A tryptophan near the end of a helix was the most distinctive residue of this site on a PqqD family protein from Actinomycetes. Beside it lay a largely nonpolar helical surface and a short stretch of strand and loop. The binder was a 92-residue helical miniprotein. All structures and binding effects described here were computed, and none was measured.

Target sequence (possibly one domain of the protein): MPVKPTAGVTAALLDDGRLELVSSTTGTRFRCDTVGAAMWIALRQHGGDVETAARTLAGAWESDPVNIRADLDVWVDELCDAGLVGATP

Starting binder sequence: SEKKNYIKVALKVFSNMEDEKVKKDKEFKKLVKKLSKVINENDDDKDEFEPDTIKEALKIVKELIKIVKKYEKGNPSGNALFLPILESAIAN

The predicted pose of the binder on its target:
Amino acid sequence: MPVKPTAGVTAALLDDGRLELVSSTTGTRFRCDTVGAAMWIALRQHGGDVETAARTLAGAWESDPVNIRADLDVWVDELCDAGLVGATP
Amino acid sequence: SEKKNYIKVALKVFSNMEDEKVKKDKEFKKLVKKLSKVINENDDDKDEFEPDTIKEALKIVKELIKIVKKYEKGNPSGNALFLPILESAIAN
């Protein structure tokens, strides 16, 4: 169930490490801090596989993968609610 | 182009670290200057750095991350959480 940007969404990593997602279709702009940028990068590096991205983040952060997965799920839901990503079963 | 951008962002994040222990670390300061030099000496109009430049920059980034982790152990900043993921993206 990979998470993918919806059509027309672009991502820019800003100079300070924040991430900005922009939809050319809706004009929506979503800006997140460096943790959100890390979550995005991990998702993109693993083809939108939330489980693999969560394990990668948990390893890098030396943290409980269950807690990291929960945090990632919440963040992905925010992006979904903003119309910036979708998941295809 | 992606790795060039990631390396440049890494330099800016390291240069703007607010943690006083990190900022005052002599090896950290030396490595930031070294990374800046690698970028400046290789920053032409091309989309991407040469593979050897990426490898050199990545080595410096890894060392800088070790120093940040040393000082922020137990309560890592958002930058300390971000930088290892950025490093992995540069490597892959």

In the starting model, the binder's first helix set Tyr6 and Val9 against target Leu13, and Lys12 against target Asp15. Its fifth helix ran from Leu81, at target Trp61, through Phe82 and Ile85 to Ala89, at target Gln45. Each variant was compared with the parent sequence, meaning the best design up to that point.

In variant 1, Tyr6Ile and Lys12Tyr were predicted to render the binder far less sticky toward the target. In the parent, Tyr6 had rested on target Leu13 and Lys12 had formed a salt bridge with target Asp15. The mutations removed an aromatic ring and the positive charge of that bridge. No reliable complex emerged, so their effects could not be traced, and both were discarded.

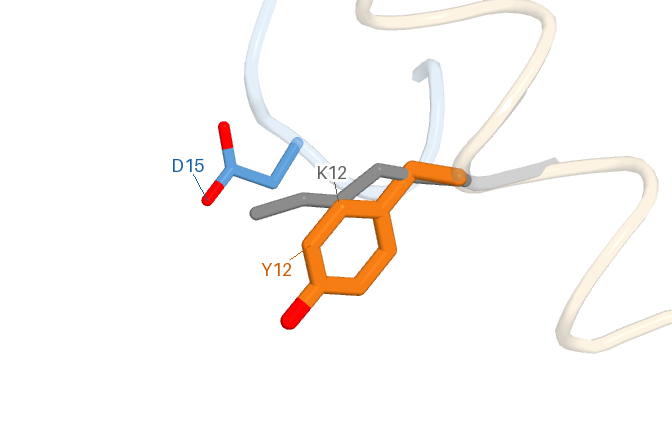
Lys12Tyr near target Asp15, with the variant laid onto the parent's pose and the old side chain in gray, the new in orange and target residues in blue. Throughout, dashed lines are the polar contacts of just the one model drawn; some don't hold up in repeat predictions, and the text doesn't count them.

Variant 2, the Leu81Trp and Ile85Leu form of the binder, was expected to grip the target much less tightly. Leu81 had lain against target Trp61 and made a backbone hydrogen bond with it, while Ile85 had nestled among target Ala38, Ile41 and Leu57. A bulky indole or a differently branched side chain may have spoiled this fit, but the variant's placement was too uncertain to tell. The parent was retained.

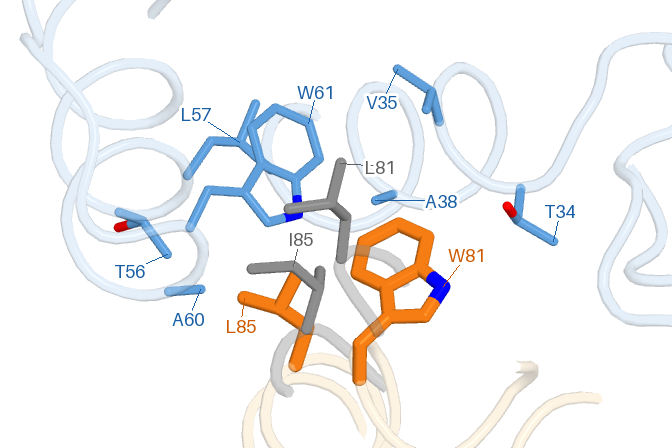
Leu81Trp and Ile85Leu with target residues including Ala38, Leu57 and Trp61.

Lys69Asn and Ile85Gln, in variant 3, rendered the binder far less potent in predicted binding. Lys69, in the fourth helix, had only grazed target Ala60. Glutamine at 85 brought a polar amide to a nonpolar patch, where it would probably shed water without finding hydrogen-bond partners. Again no dependable pose was obtained, and neither mutation was kept.

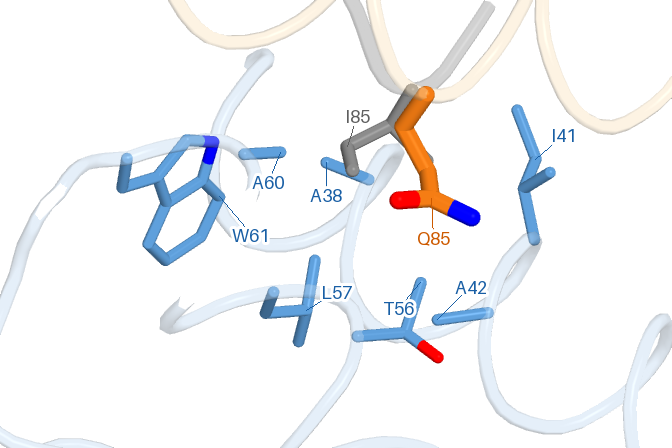
Ile85Gln with target residues including Ala38, Ile41 and Leu57.

When the binder took on Val61Ile and Phe82Leu in variant 4, the result was a computed improvement in binding. Binder position 61, in the fourth helix, made no lasting target contact with either residue. Leu82 gave up the phenylalanine's contact with target Leu13 but still covered Gly17, Thr34, Ala37 and Ala38. Binder Tyr6 now reached target Ile41, and binder Pro84 met target Ala60. The smaller side chain may have let the helices settle closer, although an internal effect of Ile61 could not be excluded. This became the parent sequence.

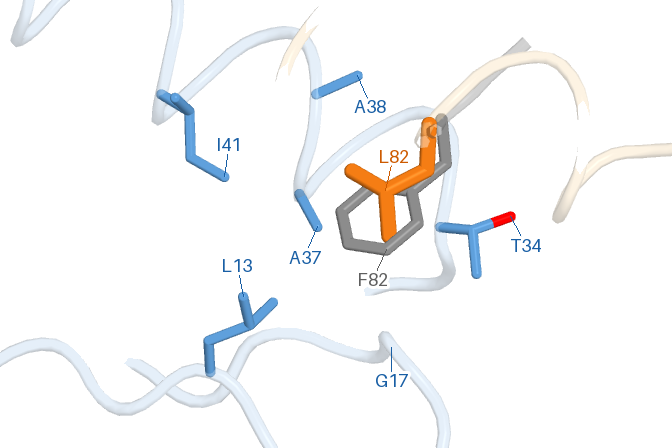
Phe82Leu among target Leu13, Gly17, Thr34, Ala37, Ala38 and Ile41.

Variant 5 added Asn79Asp and Leu81Lys, which made the binder stickier toward the target in the model. Asn79 had brushed target Asp16 and Thr34, whereas Asp79 brushed only Thr34. Lys81 preserved the backbone hydrogen bond and the packing with target Trp61, so the contacts did little to explain the gain. Lysine can lay its methylene groups along an indole while keeping its charge in water, and aspartate often stabilizes the start of a helix; either might have helped. Both mutations were carried forward.

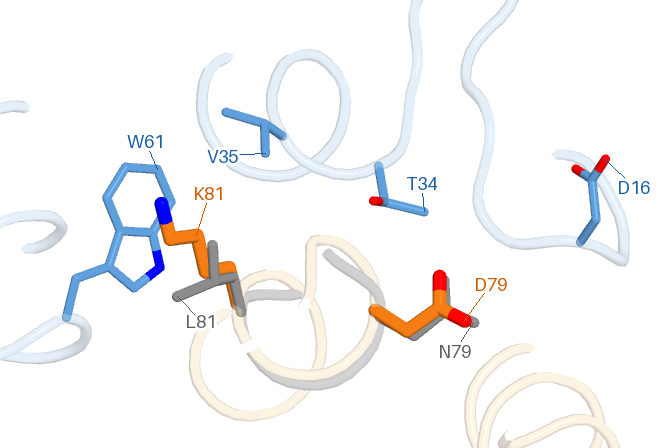
Asn79Asp and Leu81Lys beside target Asp16, Thr34, Val35 and Trp61.

The Asn5Gln and Leu86Phe form, variant 6, was predicted to grip the target less tightly. Both new side chains made fuller contact than the old ones, Gln5 with target Leu13 and Phe86 with target Leu13 and Ile41. However, binder Pro84 left target Ala60, and binder Ala89 left target Gln45. The phenyl ring may have propped the fifth helix away from the surface. The parent was unchanged.

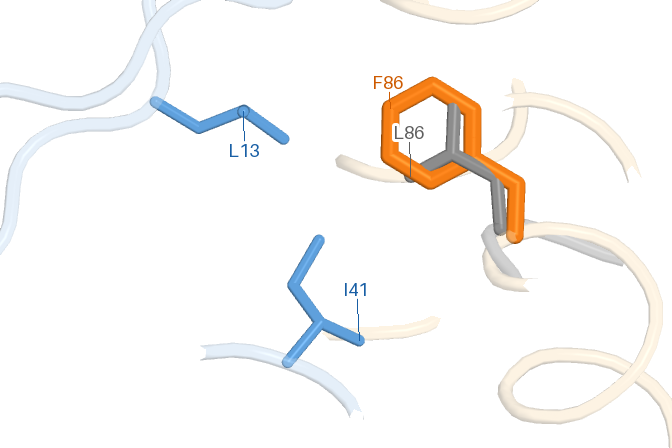
Leu86Phe next to target Leu13 and Ile41.

Lys69Arg and Lys81Pro left variant 7 much less potent in modelled binding. Arg69 turned a glancing contact with target Ala60 into a hydrogen bond to its backbone. Pro81 kept both interactions with target Trp61 and also touched Val35. These contacts did not account for the decline, though proline's rigid ring may have strained the start of the helix. The pair was dropped.

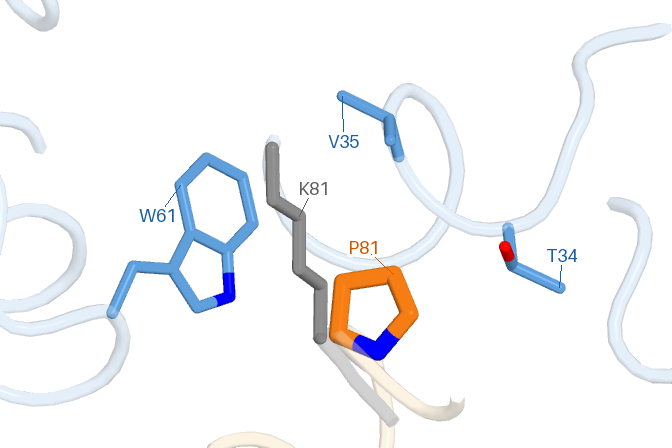
Lys81Pro with target Thr34, Val35 and Trp61.

With Asn5Gln and Pro76Leu, variant 8 showed an improvement in predicted binding. Asn5 had scarcely reached target Leu13, but Gln5, one methylene longer, hydrogen-bonded to the Leu13 backbone and to target Asp15. Binder Val9 also met Asp15, and binder Asp79 packed against and hydrogen-bonded to target Thr34, which lost its bond to the backbone of binder Gly78. Loop position 76 had no persistent target contact before or after. Because Gln5 had not formed these bonds in variant 6, its value probably depended on its surroundings, and the loop mutation may have contributed. This variant became the parent.

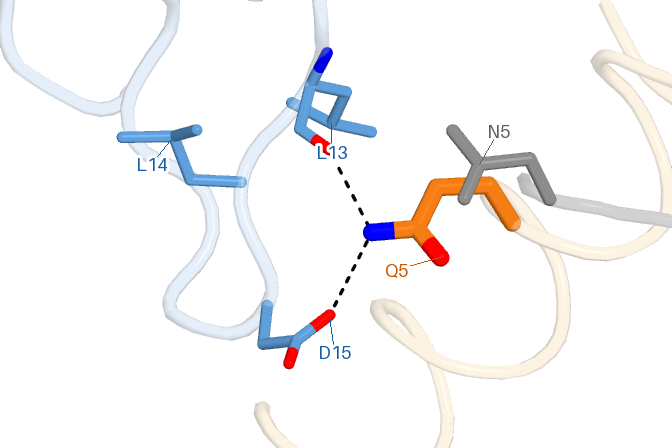
Asn5Gln beside target Leu13, Leu14 and Asp15.

In variant 9, Asp45Leu and Glu63Lys rendered the binder neither appreciably more nor less sticky in the calculations. These binder positions, in a loop and the fourth helix respectively, stayed clear of the interface, which probably explained why altering their charge mattered so little. Neither mutation was adopted.

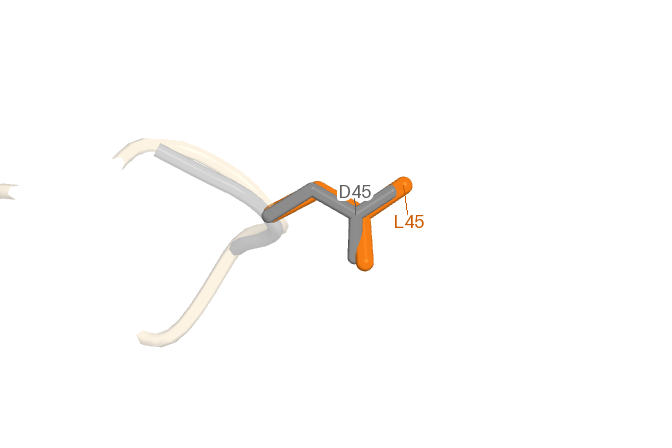
Asp45Leu, with no target residue close enough to be drawn.

Variant 10, bearing Val9Ile and Asn92Ser, was computed to grip the target less tightly. Ile9 kept target Leu13 but traded Asp15 for Leu19, while the binder's terminal residue remained marginal to target Gln45. Binder Gln5 lost its bonds to Leu13 and Asp15, and Tyr6 slipped off Leu13. Binder Glu2 gained a salt bridge with target Arg44, and Gln5 and Lys12 bonded to the target backbone at Ala11 and Asp15 respectively, apparently without compensating. The extra methyl group may have displaced the first helix. The parent was kept.

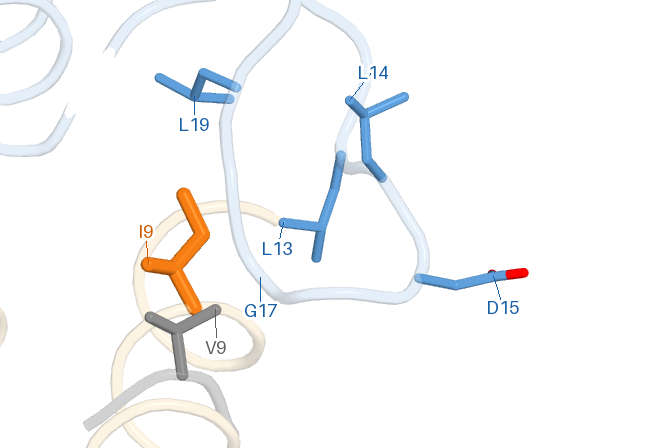
Val9Ile with target residues including Leu13, Asp15 and Leu19.

Lys12Glu and Leu82Tyr made variant 11 far less potent in predicted binding. Lys12 had been only at the fringe of target Asp15 in this parent, whereas Glu12 lay against Asp15 and Asp16, bringing like charges together. Tyr82 kept the leucine's contacts, added target Ile41 and hydrogen-bonded to the backbone of target Gly17, while binder Val9 lost Asp15. Charge repulsion, crowding by the ring, or both could have outweighed the new contacts. Both mutations were rejected.

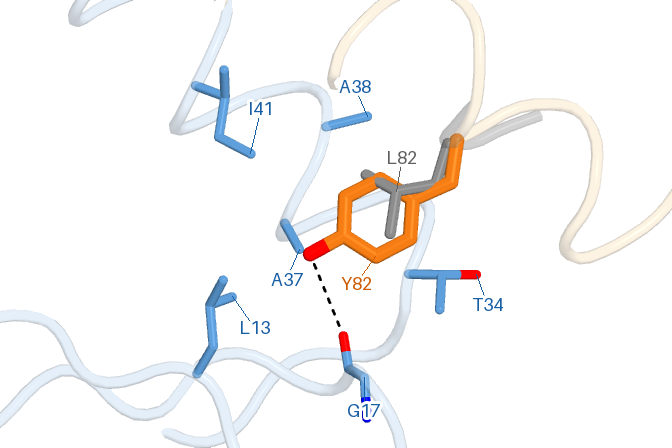
Leu82Tyr among target Leu13, Gly17, Thr34, Ala37, Ala38 and Ile41.

When the binder took on Asp79Ile and Lys81Leu in variant 12, the result was a large predicted loss of binding. Ile79 could not reproduce the aspartate's hydrogen bond to target Thr34 and only skimmed Thr34 and Asp16. Leu81 engaged target Trp61 as lysine had. Binder Gly78 regained its bond to Thr34 and Lys12 returned to target Asp15, but Gln5 lost its hydrogen bonds and Val9 left Asp15. Together with variant 5, this suggested that the charged pair suited this edge of the site, without showing which member mattered more. The parent stood.

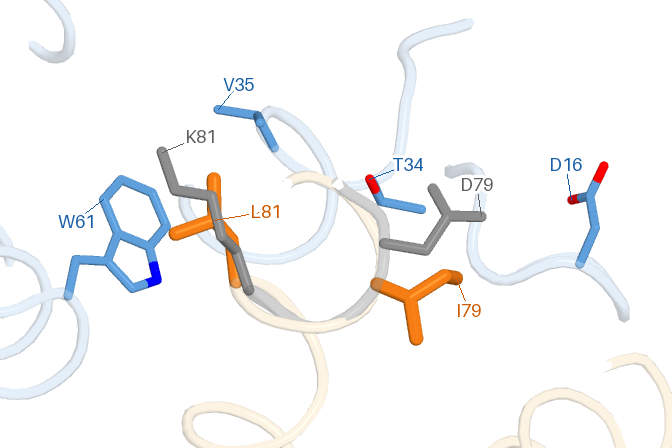
Asp79Ile and Lys81Leu beside target Asp16, Thr34, Val35 and Trp61.

Val9Leu and Gly78Ala, in variant 13, were expected to render the binder less sticky. Leu9 contacted target Leu13 and Gly17 instead of Leu13 and Asp15, and Ala78, like the glycine, hardly touched target Thr34. The binder shifted, bringing Lys12 onto Gly17 but costing the Gln5 hydrogen bonds and the contact between Tyr6 and Leu13. The resemblance to variant 10 suggested limited room at position 9. Neither mutation was retained.

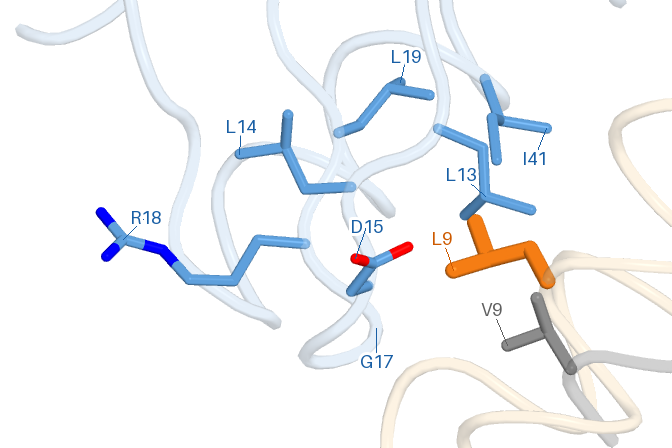
Val9Leu with target residues including Leu13, Asp15 and Gly17.

The Leu82Pro and Asn92Thr form, variant 14, was predicted to grip far less tightly. Leu82 had covered target Gly17, Thr34, Ala37 and Ala38, while Asn92 had been peripheral. Proline lacks leucine's reach and a backbone amide hydrogen, so it may have left that surface uncovered and distorted the helix. No trustworthy pose was available to check this, and the variant was set aside.

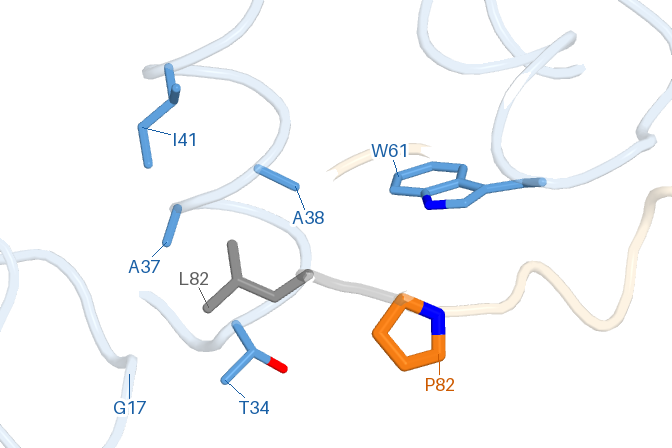
Leu82Pro, laid onto the parent's pose, with target residues including Gly17, Thr34, Ala37 and Ala38.

Glu27Lys and Glu50Ser left variant 15 about as potent as the parent in computed binding. Neither binder position, in the third helix and a loop respectively, engaged the target consistently before or after mutation, in keeping with this outcome. The parent was not replaced.

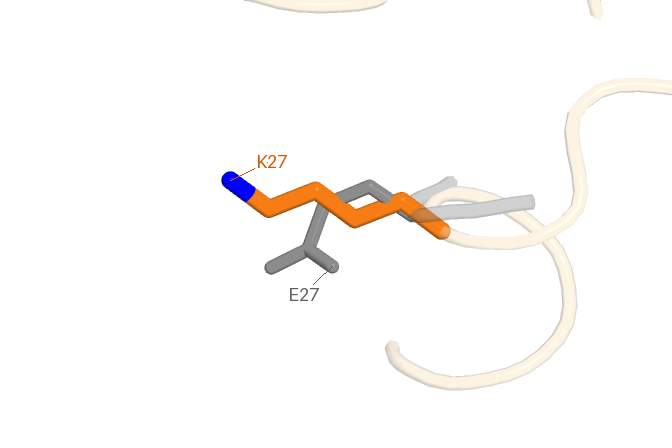
Glu27Lys, with no target residue near enough to be shown.

Introducing Gln5Asn and Ala89Leu in variant 16 resulted in a large loss of modelled binding. The shorter Asn5 gave up the hydrogen bonds to target Leu13 and Asp15. Leu89 kept the alanine's contact with target Gln45 and extended to Ile41, which binder Tyr6 no longer touched. A new salt bridge between binder Lys69 and target Glu62 did not offset these changes. Lost hydrogen bonding and competition for Ile41 were both plausible causes, and the pair was discarded.

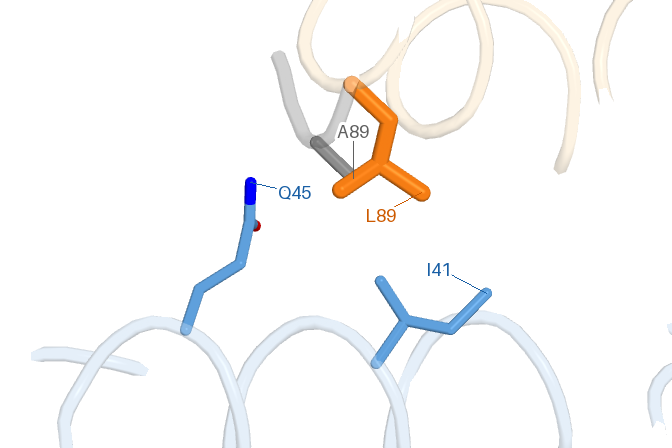
Ala89Leu beside target Ile41 and Gln45.

The best design overall was variant 8, which carried Asn5Gln, Val61Ile, Pro76Leu, Asn79Asp, Leu81Lys and Phe82Leu. It was predicted to bind far better than the starting design, and its interface was modelled with confidence.

Final binder sequence: SEKKQYIKVALKVFSNMEDEKVKKDKEFKKLVKKLSKVINENDDDKDEFEPDTIKEALKIIKELIKIVKKYEKGNLSGDAKLLPILESAIAN

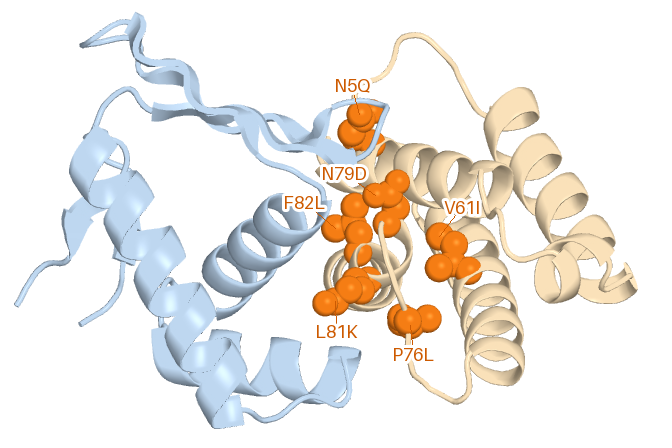
The whole final complex, with the target in pale blue, the binder in pale orange and side chains that differ from the start as orange spheres.

Although mutations were only tested in pairs, the predictions favored a compact aliphatic core on the binder's fifth helix: leucine at 82 over target Gly17, Thr34, Ala37 and Ala38, and isoleucine at 85 against target Ala38, Ile41 and Leu57. Pro84 and a small Ala89 flanked it, at target Ala60 and Gln45. At the edge, they favored Asp79 hydrogen-bonding to target Thr34 and Lys81 lying along target Trp61. On the first helix, they favored glutamine at 5 to reach the target's Leu13 backbone and Asp15, tyrosine at 6 across Leu13 and Ile41, and nothing larger than valine at 9.

The predictions disfavored variants with aromatic rings at 82 or 86, extra bulk at 9 or 89, proline at 81 or 82, a polar residue at 85, a nonpolar pair at 79 and 81, or an acid at 12 facing target Asp15 and Asp16. Added contacts often accompanied weaker predicted binding, so the models favored side chains that fitted the available space while leaving both helices seated.